Interface changes in a minibinder against the UPF0102 protein DCX01_04480

The target was the UPF0102 protein DCX01_04480 from Bacteroidota.

Target sequence: MPPQRIRTSLKSYVVHPKSTNNVSQHKQQLGKEGEEIATAHLIKEKYKILARNYRSGRAEIDIVAMKDDLIIIVEVKTRETDKYGNPEESVGTGKINMLAQGAEDFMLDKDLHNNVRYDIISIIKNQYKTDVHHLIDAFWPGLY

Starting minibinder: MADEIIKRFLSNRSLLKEYEIKGNKVFILGEVDGKPLVYEGDVNTDDEKEVYNFLQRVYLALKREERKSQ

Predicted structure:
């Protein structure tokens, strides 16, 4: 006899569906679409994709690419609307430090000696448009 | 300027001990497991990104030396 009957939940009750579950899945799908769009943009612009979703410790890098003997660390930002302004075209100090640590780890792991550049790809994607704005050399660590 | 950037870069990285600027050359003293290591490069000290790139290359070289000694 399965002993799982001792889990007699005294009552089941309807938990109101949280709209956050639908929003979380939508944001995850939008983020995946944004990263695909950014990757396609980089390939079209003759970048070589070295890694996607690279993780080392606490660091997470959306895309690592290469062009013209540079290693490019790409942060992708995606939104559905520009009514609150464009997607953020800057990165906070904590994120900058995290990306720099991730870049160092990537360079060490791959035994790479190239200079590193940090880019932002900002995307607005909705039913009316897909706008891609590639900010080359958008930030650099070391002064924050 | 270059002094400020280098001082801040060194202050957060214990492997980097001292620096010196002589004209267009920058010298960085590092230490790994008690072994002093000196790196030098020709750097346009008026170019903040060039200074940072040099410091990063030095730091990665030191981290590679640290990994070898582990």
């Amino acid at each position: 006899m399965p002993p799982q009957r001792i889990r007699t939940s005294l009552k089941s009750y309807v938990v109101h569906p949280k709209s956050t579950n639908n929003v979380s899945q939508h944001k995850q799908q939008l983020g995946k679409e944004g990263e695909e769009i950014a990757t396609a943009h980089l390939i079209k612009e003759k970048y070589k994709i070295l890694a996607r979703n690279y993780r080392s410790g606490r660091a997470e890098i959306d895309i690592v690419a290469m062009k013209d003997d540079l290693i490019i660390i790409v942060e992708v930002k995606t939104r559905e609307t520009d009514k609150y302004g464009n997607p953020e075209e800057s990165v906070g100090t904590g994120k900058i430090n995290m990306l720099a640590q991730g870049a160092e780890d990537f360079m060490l792991d791959k035994d790479l000696h190239n200079n590193v550049r940090y880019d932002i790809i900002s995307i607005i994607k909705n039913q009316y448009k897909t706008d891609v704005h590639h900010l080359i050399d958008a930030f650099w660590p070391g002064l924050y | 300027m270059a002094d400020e950037i280098i001082k801040r870069f060194l202050s957060n990285r214990s492997l980097l001990k001292e620096y010196e600027i002589k004209g267009n050359k920058v010298f960085i003293l590092g230490e790994v497991d008690g072994k002093p290591l000196v790196y030098e490069g020709d750097v346009n000290t008026d170019d903040e990104k060039e200074v940072y790139n040099f410091l990063q290359r030095v730091y990665l070289a030191l981290k590679r030396e640290e990994r070898k000694s582990q």

Every structure and outcome below comes from a prediction model, and none was measured in a lab.

The first variant, L60K, was predicted to impair binding relative to the starting design, which therefore remained the parent. Leu60, on the binder's second helix, had rested against the target's Glu104, Met107 and Leu108. With lysine there, the model could not place the binder reliably, probably because a charged group is costly to bury beside methionine and leucine.

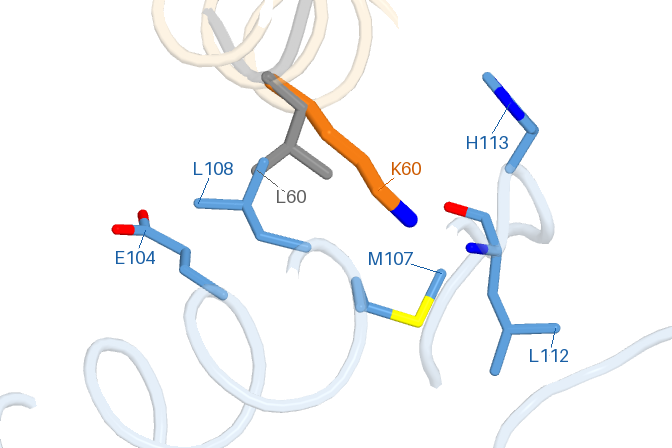
L60K overlaid on the parent's pose, with the old side chain gray, the new one orange and target residues, including Glu104, Met107 and Leu108, blue. In every panel, a dashed line is a polar contact in that particular model; the text counts only contacts that most of the models share.

R8F+Y52W left predicted binding about the same and was not kept. On the first helix, Phe8 replaced arginine's hydrogen bond to the backbone of target Leu143 with packing against that residue. On the second, Trp52 lay against the target's Trp140 and Pro141 just as tyrosine had, suggesting room for a larger ring. Binder Gln56 also picked up contact with target Glu104.

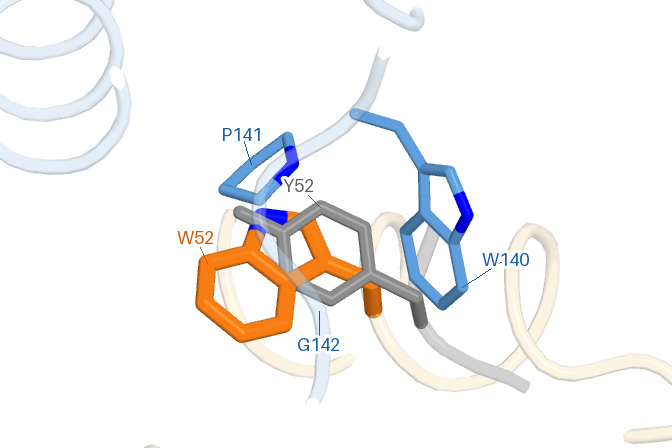
Y52W beside the target's Trp140, Pro141 and Gly142.

E48D+Y52L+N53L+R64S was less likely to bind, by the model. Along the parent's second helix, Glu48 and Tyr52 had touched target Trp140, Asn53 had met target Asn115, and Arg64 had formed a salt bridge with target Asp111. No dependable pose emerged. Losing the ring or the bridge could have mattered, but the changes cannot be separated.

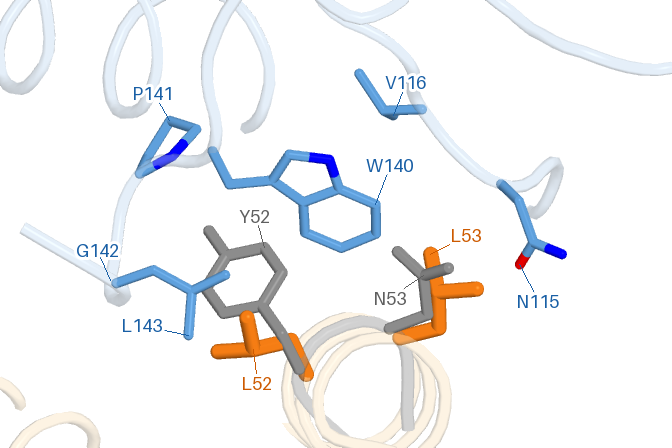
Y52L and N53L near the target's Asn115, Trp140 and Pro141.

K49I+R57N+Y59K+R67Y was expected to hurt. It removed the charges behind two salt bridges, from Lys49 to target Asp137 and from Arg67 to target Asp109. It also replaced Arg57, which hydrogen-bonded to target Asn115, and Tyr59, which leaned on target Glu104. The binder's placement became uncertain, so the new contacts are unknown.

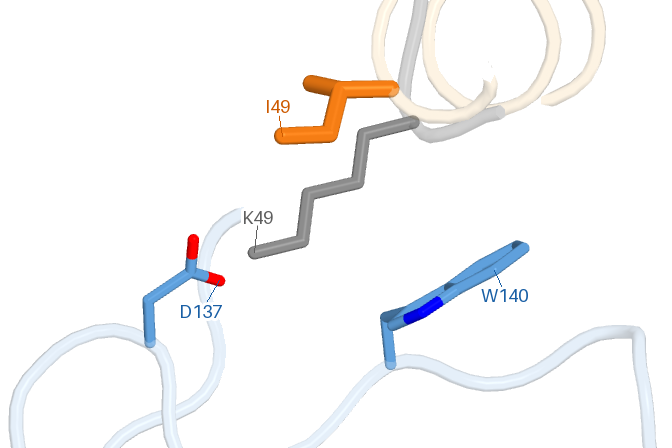
K49I overlaid on the parent's pose, by the target's Asp137 and Trp140.

R13Y+L60M+K63Y+R67S was predicted to weaken binding. The binder's loop residue Arg13 had only grazed target Glu104, whereas its Leu60, Lys63 and Arg67 all touched target Leu108. Rebuilding that cluster while giving up the bridge to target Asp109 may be why the model found no convincing arrangement.

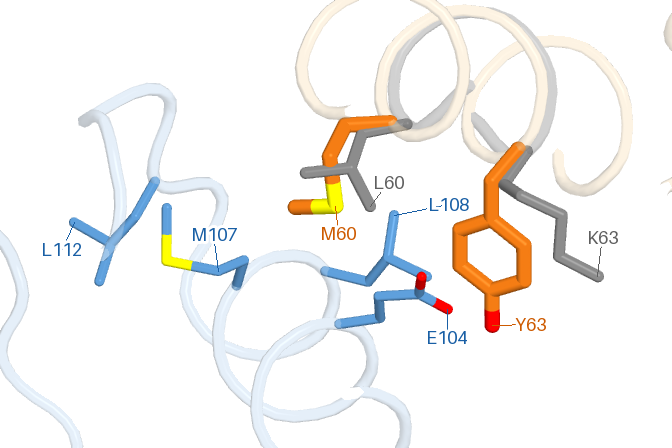
L60M and K63Y overlaid on the parent's pose, near the target's Glu104, Met107 and Leu108.

With K63F+R64Q, the model judged binding less likely. Both original side chains had contacted target Leu108, and Arg64 also reached a target loop, touching His113, pairing with Asp111 and hydrogen-bonding to the Leu112 backbone. Shorter, neutral glutamine could hardly do all that, although without a trustworthy pose neither change can be singled out.

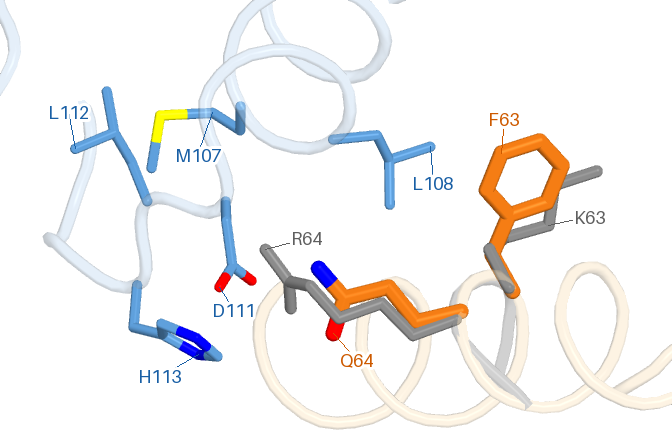
R64Q and K63F with the target's Leu108, Asp111, Leu112 and His113.

K49R+K63R was predicted to improve binding and became the parent. Arg49 retained lysine's salt bridge to target Asp137 and its packing against target Trp140. Arg63 stayed on target Leu108 and added a bridge to target Asp105, while binder Leu60 lost contact with that leucine. Arginine's longer reach at position 63 is a plausible explanation, though that change was not tested alone.

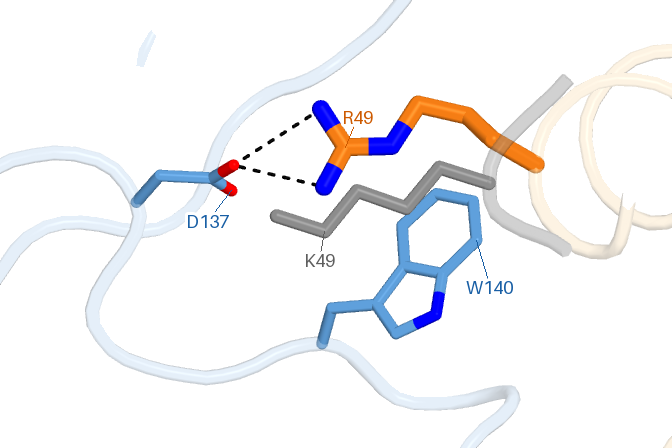
K49R beside the target's Asp137 and Trp140.

R64H was expected to hurt relative to this new parent. Arg64 had still held the target's Asp111 and Leu112 backbone, and histidine left the pose unresolved. Being shorter and mostly uncharged, it probably could not supply what this target loop needs.

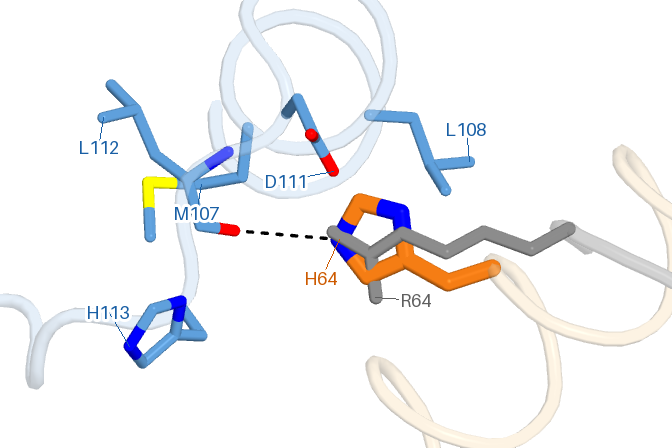
R64H facing the target's Asp111, Leu112 and His113.

R49Y+R64M made binding much less likely, by the model. Both arginines had been paired with target aspartates, Asp137 and Asp111 respectively, and no reliable complex was predicted without them. Tyrosine and methionine offer bulk but no charge, which suggests that packing alone could not replace both bridges.

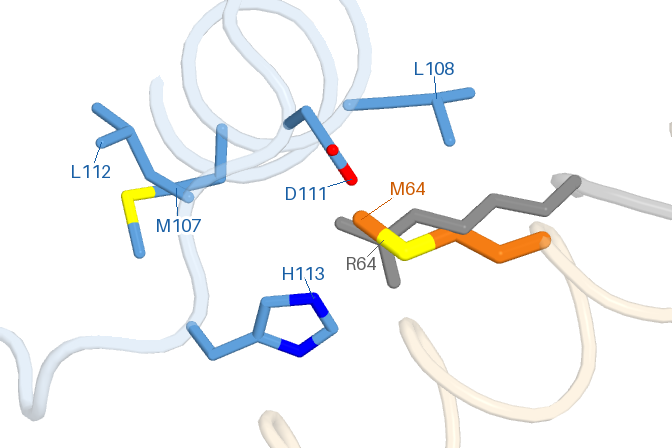
R64M among the target's Leu108, Asp111, Leu112 and His113.

I5M+R8F+R13N+Y52S was predicted to impair binding severely. In the parent, Ile5 touched target Gly142, Arg8 touched target Tyr144, and Arg13 paired with target Glu104. Tyr52 covered the target's Trp140, Pro141 and Gly142, far more than serine could span. That is a likely contributor, but four changes and an uncertain pose leave the cause open.

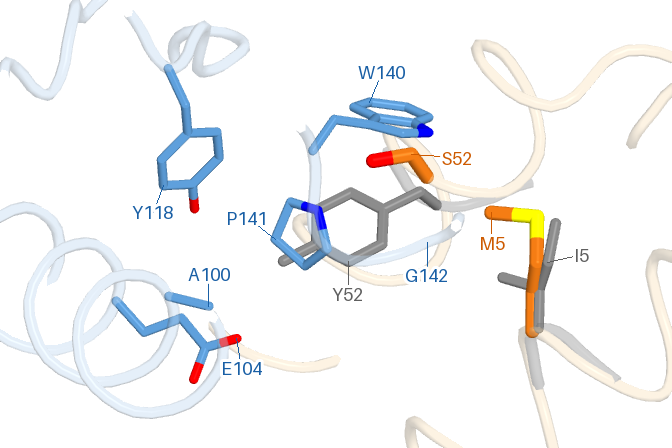
Y52S and I5M overlaid on the parent's pose, near the target's Trp140, Pro141 and Gly142.

R63Y was expected to hurt a great deal. Arg63 had combined packing against target Leu108 with the bridge to target Asp105, and with tyrosine the model no longer settled on a placement. A flexible, positive side chain apparently suits this acidic target helix better than a rigid, neutral ring.

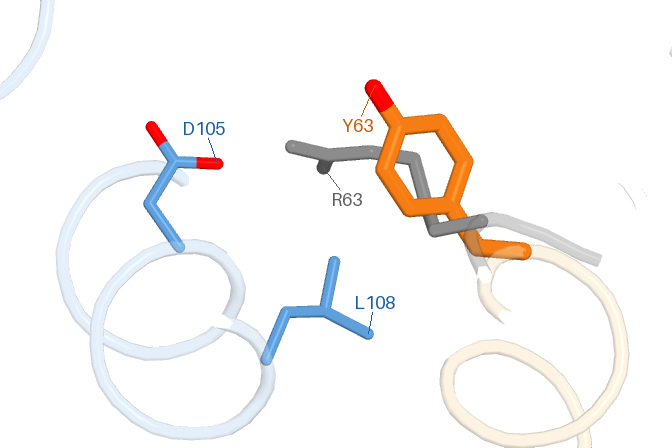
R63Y next to the target's Asp105 and Leu108.

E48Q+R49F made little difference to predicted binding and was set aside. Position 48 only brushed the target either way. Phe49 gave up the target's Asp137 and Trp140 for its Leu70 and Asn115. Meanwhile, binder Tyr52 gained packing and a hydrogen bond with target Tyr118, and binder Asn53 bonded to the backbone of target Val116. These gains may have offset the missing salt bridge.

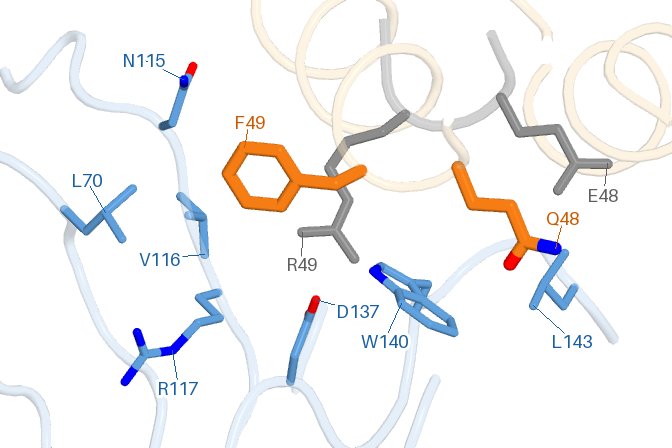
R49F and E48Q with the target's Leu70, Asn115, Asp137 and Trp140.

N53F was predicted to improve binding greatly and was carried forward. Asn53, on the second helix, had touched only target Asn115, whereas phenylalanine also reached Leu70 on a target strand. The ring probably covered a hydrophobic surface that the small amide had left unused. Nearby, binder Tyr52 gained contact with target Leu143 and a hydrogen bond to the backbone of target Pro141, while binder Gln56 bonded to the backbone of target Val116.

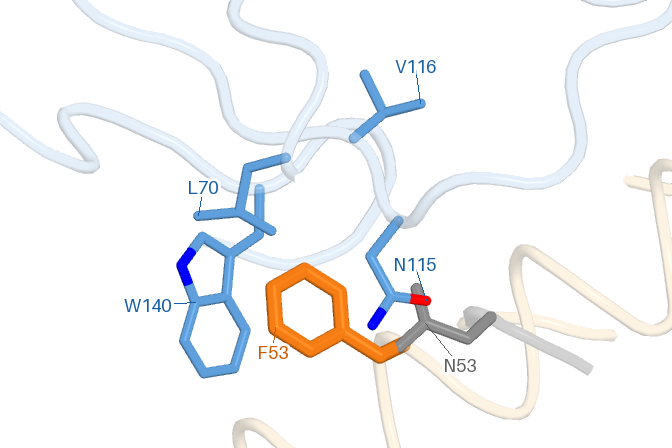
N53F beside the target's Leu70, Asn115 and Val116.

R13K was less likely to bind than this parent, by the model. Arg13 had made only glancing contact with target Pro141, while Lys13 formed a salt bridge with target Glu104. The contacts do not explain the result.

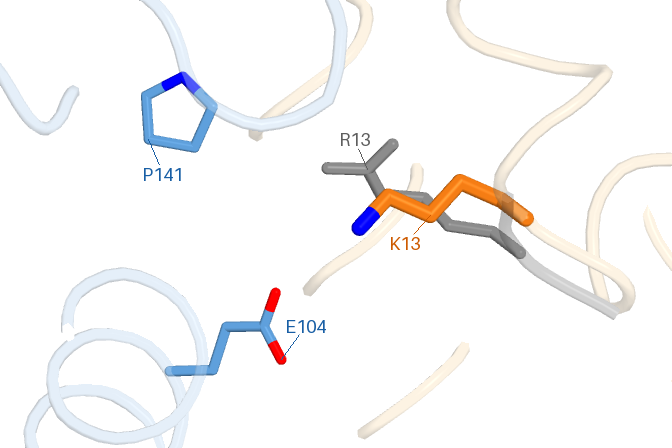
R13K with the target's Glu104 and Pro141.

R8I+E18D+E48D+R49K was expected neither to help nor to hurt, so the parent stayed. Ile8 preserved contact with target Leu143, and Lys49 with the target's Asp137 and Trp140. Asp48 still touched that tryptophan but lacked glutamate's hydrogen bond to target Tyr144. Position 18, on a binder strand, made no lasting contact in either form. Binder Tyr52 lost its packing against target Pro141, but most of the interface survived.

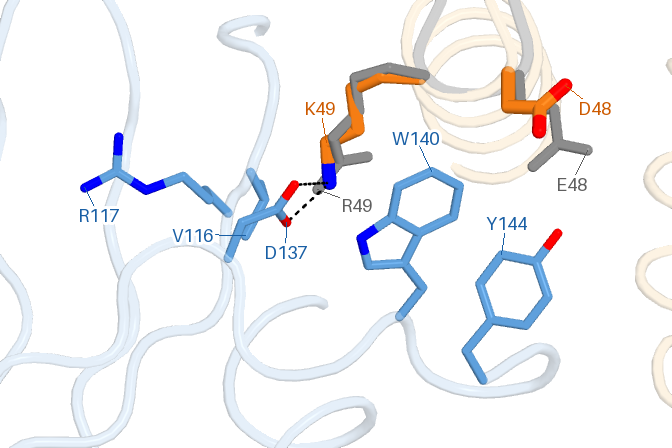
R49K and E48D near the target's Asp137, Trp140 and Tyr144.

R8I+R13K+E48D+R49K was expected to help and became the parent. Positions 8, 48 and 49 behaved as in the previous variant, and Lys13 again bridged to target Glu104. This time the first helix made additional contacts, Phe9 with the target's Gly142 and Leu143, and Asn12 with that same glycine. R13K had been unfavorable alone and the other three neutral alongside E18D, so the benefit seems to depend on the combination.

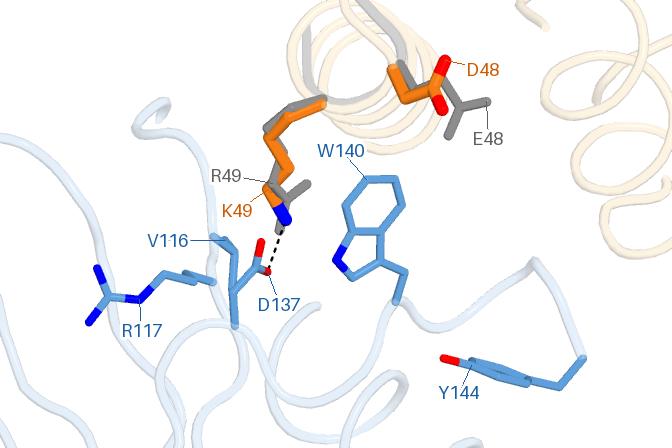
R49K and E48D with the target's Arg117, Asp137, Trp140 and Tyr144.

N12D+K49R+Y52S+R63K was predicted to impair binding sharply. Asn12 had hydrogen-bonded to the target backbone at Gly142 and Tyr144, but aspartate, whose side chain cannot donate such bonds, made no stable contact. Ser52 kept contact with target Trp140 and the backbone bond to target Pro141, yet lost packing against that proline and target Leu143. Lys63 lost arginine's bridges to the target's Glu104 and Asp105, while Arg49 still held target Asp137. The binder shifted, and its Ile8 and Phe9 came off the target's terminal loop. Several losses probably added up.

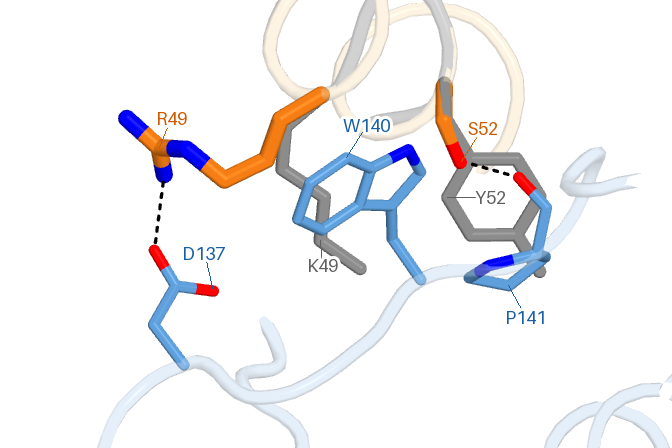
K49R and Y52S by the target's Asp137, Trp140 and Pro141, with the parent overlaid on the variant's pose.

By the model, I5F+F53R was far less likely to bind. Phe5, on the first helix, kept isoleucine's contact with target Leu143 and added target Trp140. Arg53 retained target Asn115 but lost target Leu70, and binder Gln56 lost both its packing and its backbone bond at target Val116. This undid much of what N53F had brought, so position 53 is the likelier cause, though I5F cannot be cleared.

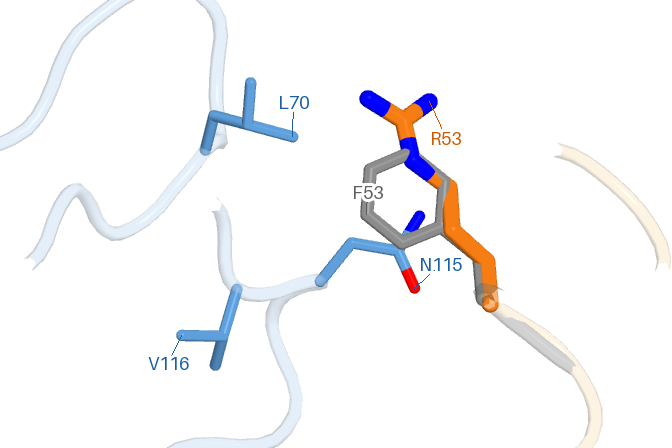
F53R near the target's Leu70, Asn115 and Val116.

S11A+Y52F was expected to hurt. Position 11, on the first helix, had no persistent target contact before or after. Phe52 packed as tyrosine had but, lacking the hydroxyl, lost the hydrogen bond to the backbone of target Pro141. Binder Asn12 also lost its packing on target Gly142 and its bond to target Tyr144. A new bridge from binder Arg67 to target Asp105 apparently did not compensate. The hydroxyl may matter, but it was not tested separately.

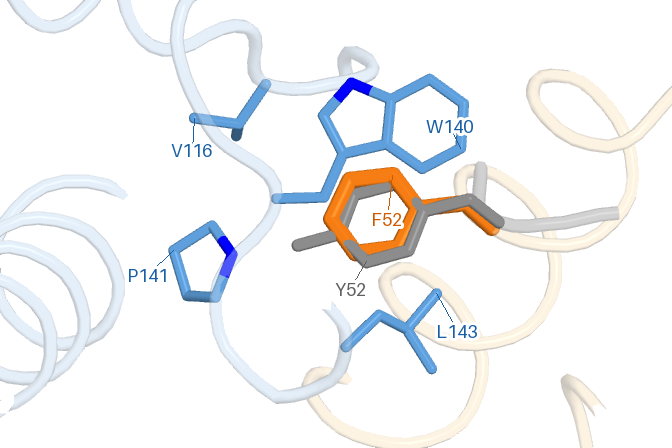
Y52F beside the target's Trp140, Pro141 and Leu143.

The best design overall came from the R8I+R13K+E48D+R49K variant. With position 49 back to lysine, it differed from the start by R8I+R13K+E48D+N53F+K63R. The model considered it far more likely to bind than the starting design and was confident of its interface.

Final sequence: MADEIIKIFLSNKSLLKEYEIKGNKVFILGEVDGKPLVYEGDVNTDDDKEVYFFLQRVYLALRREERKSQ

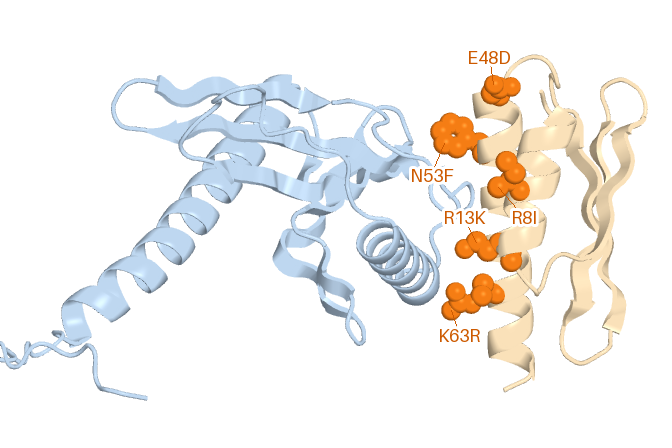
The whole final complex, with the target pale blue, the binder pale orange and side chains that differ from the start as orange spheres.

The predictions favored a binder whose second helix combines a nonpolar center with positive flanks. In the center, they favored Tyr52 against the target's Trp140, Pro141 and Leu143, Phe53 against its Leu70 and Asn115, and Leu60 against its Glu104 and Met107. Toward one end, arginine suited position 63, facing the target's Glu104 and Asp105, and position 64, facing its Asp111 and Leu112 backbone, with Arg67 meeting target Asp109. At the other end, position 49 accepted lysine or arginine opposite target Asp137, and even phenylalanine in a variant that gained other contacts.

Support came from hydrogen bonds made by the binder's Asn12, Gln56 and Arg57, and from its hydrophobic Ile5, Ile8 and Phe9 around target Leu143. The predictions argued most directly against lysine at 60, tyrosine at 63 and histidine at 64. Combined changes also cast doubt on any neutral residue at 64, on arginine at 53, and on taking the ring or hydroxyl from Tyr52. Lys13 was favored only with its accompanying changes, so a new salt bridge was not by itself enough to improve predicted binding.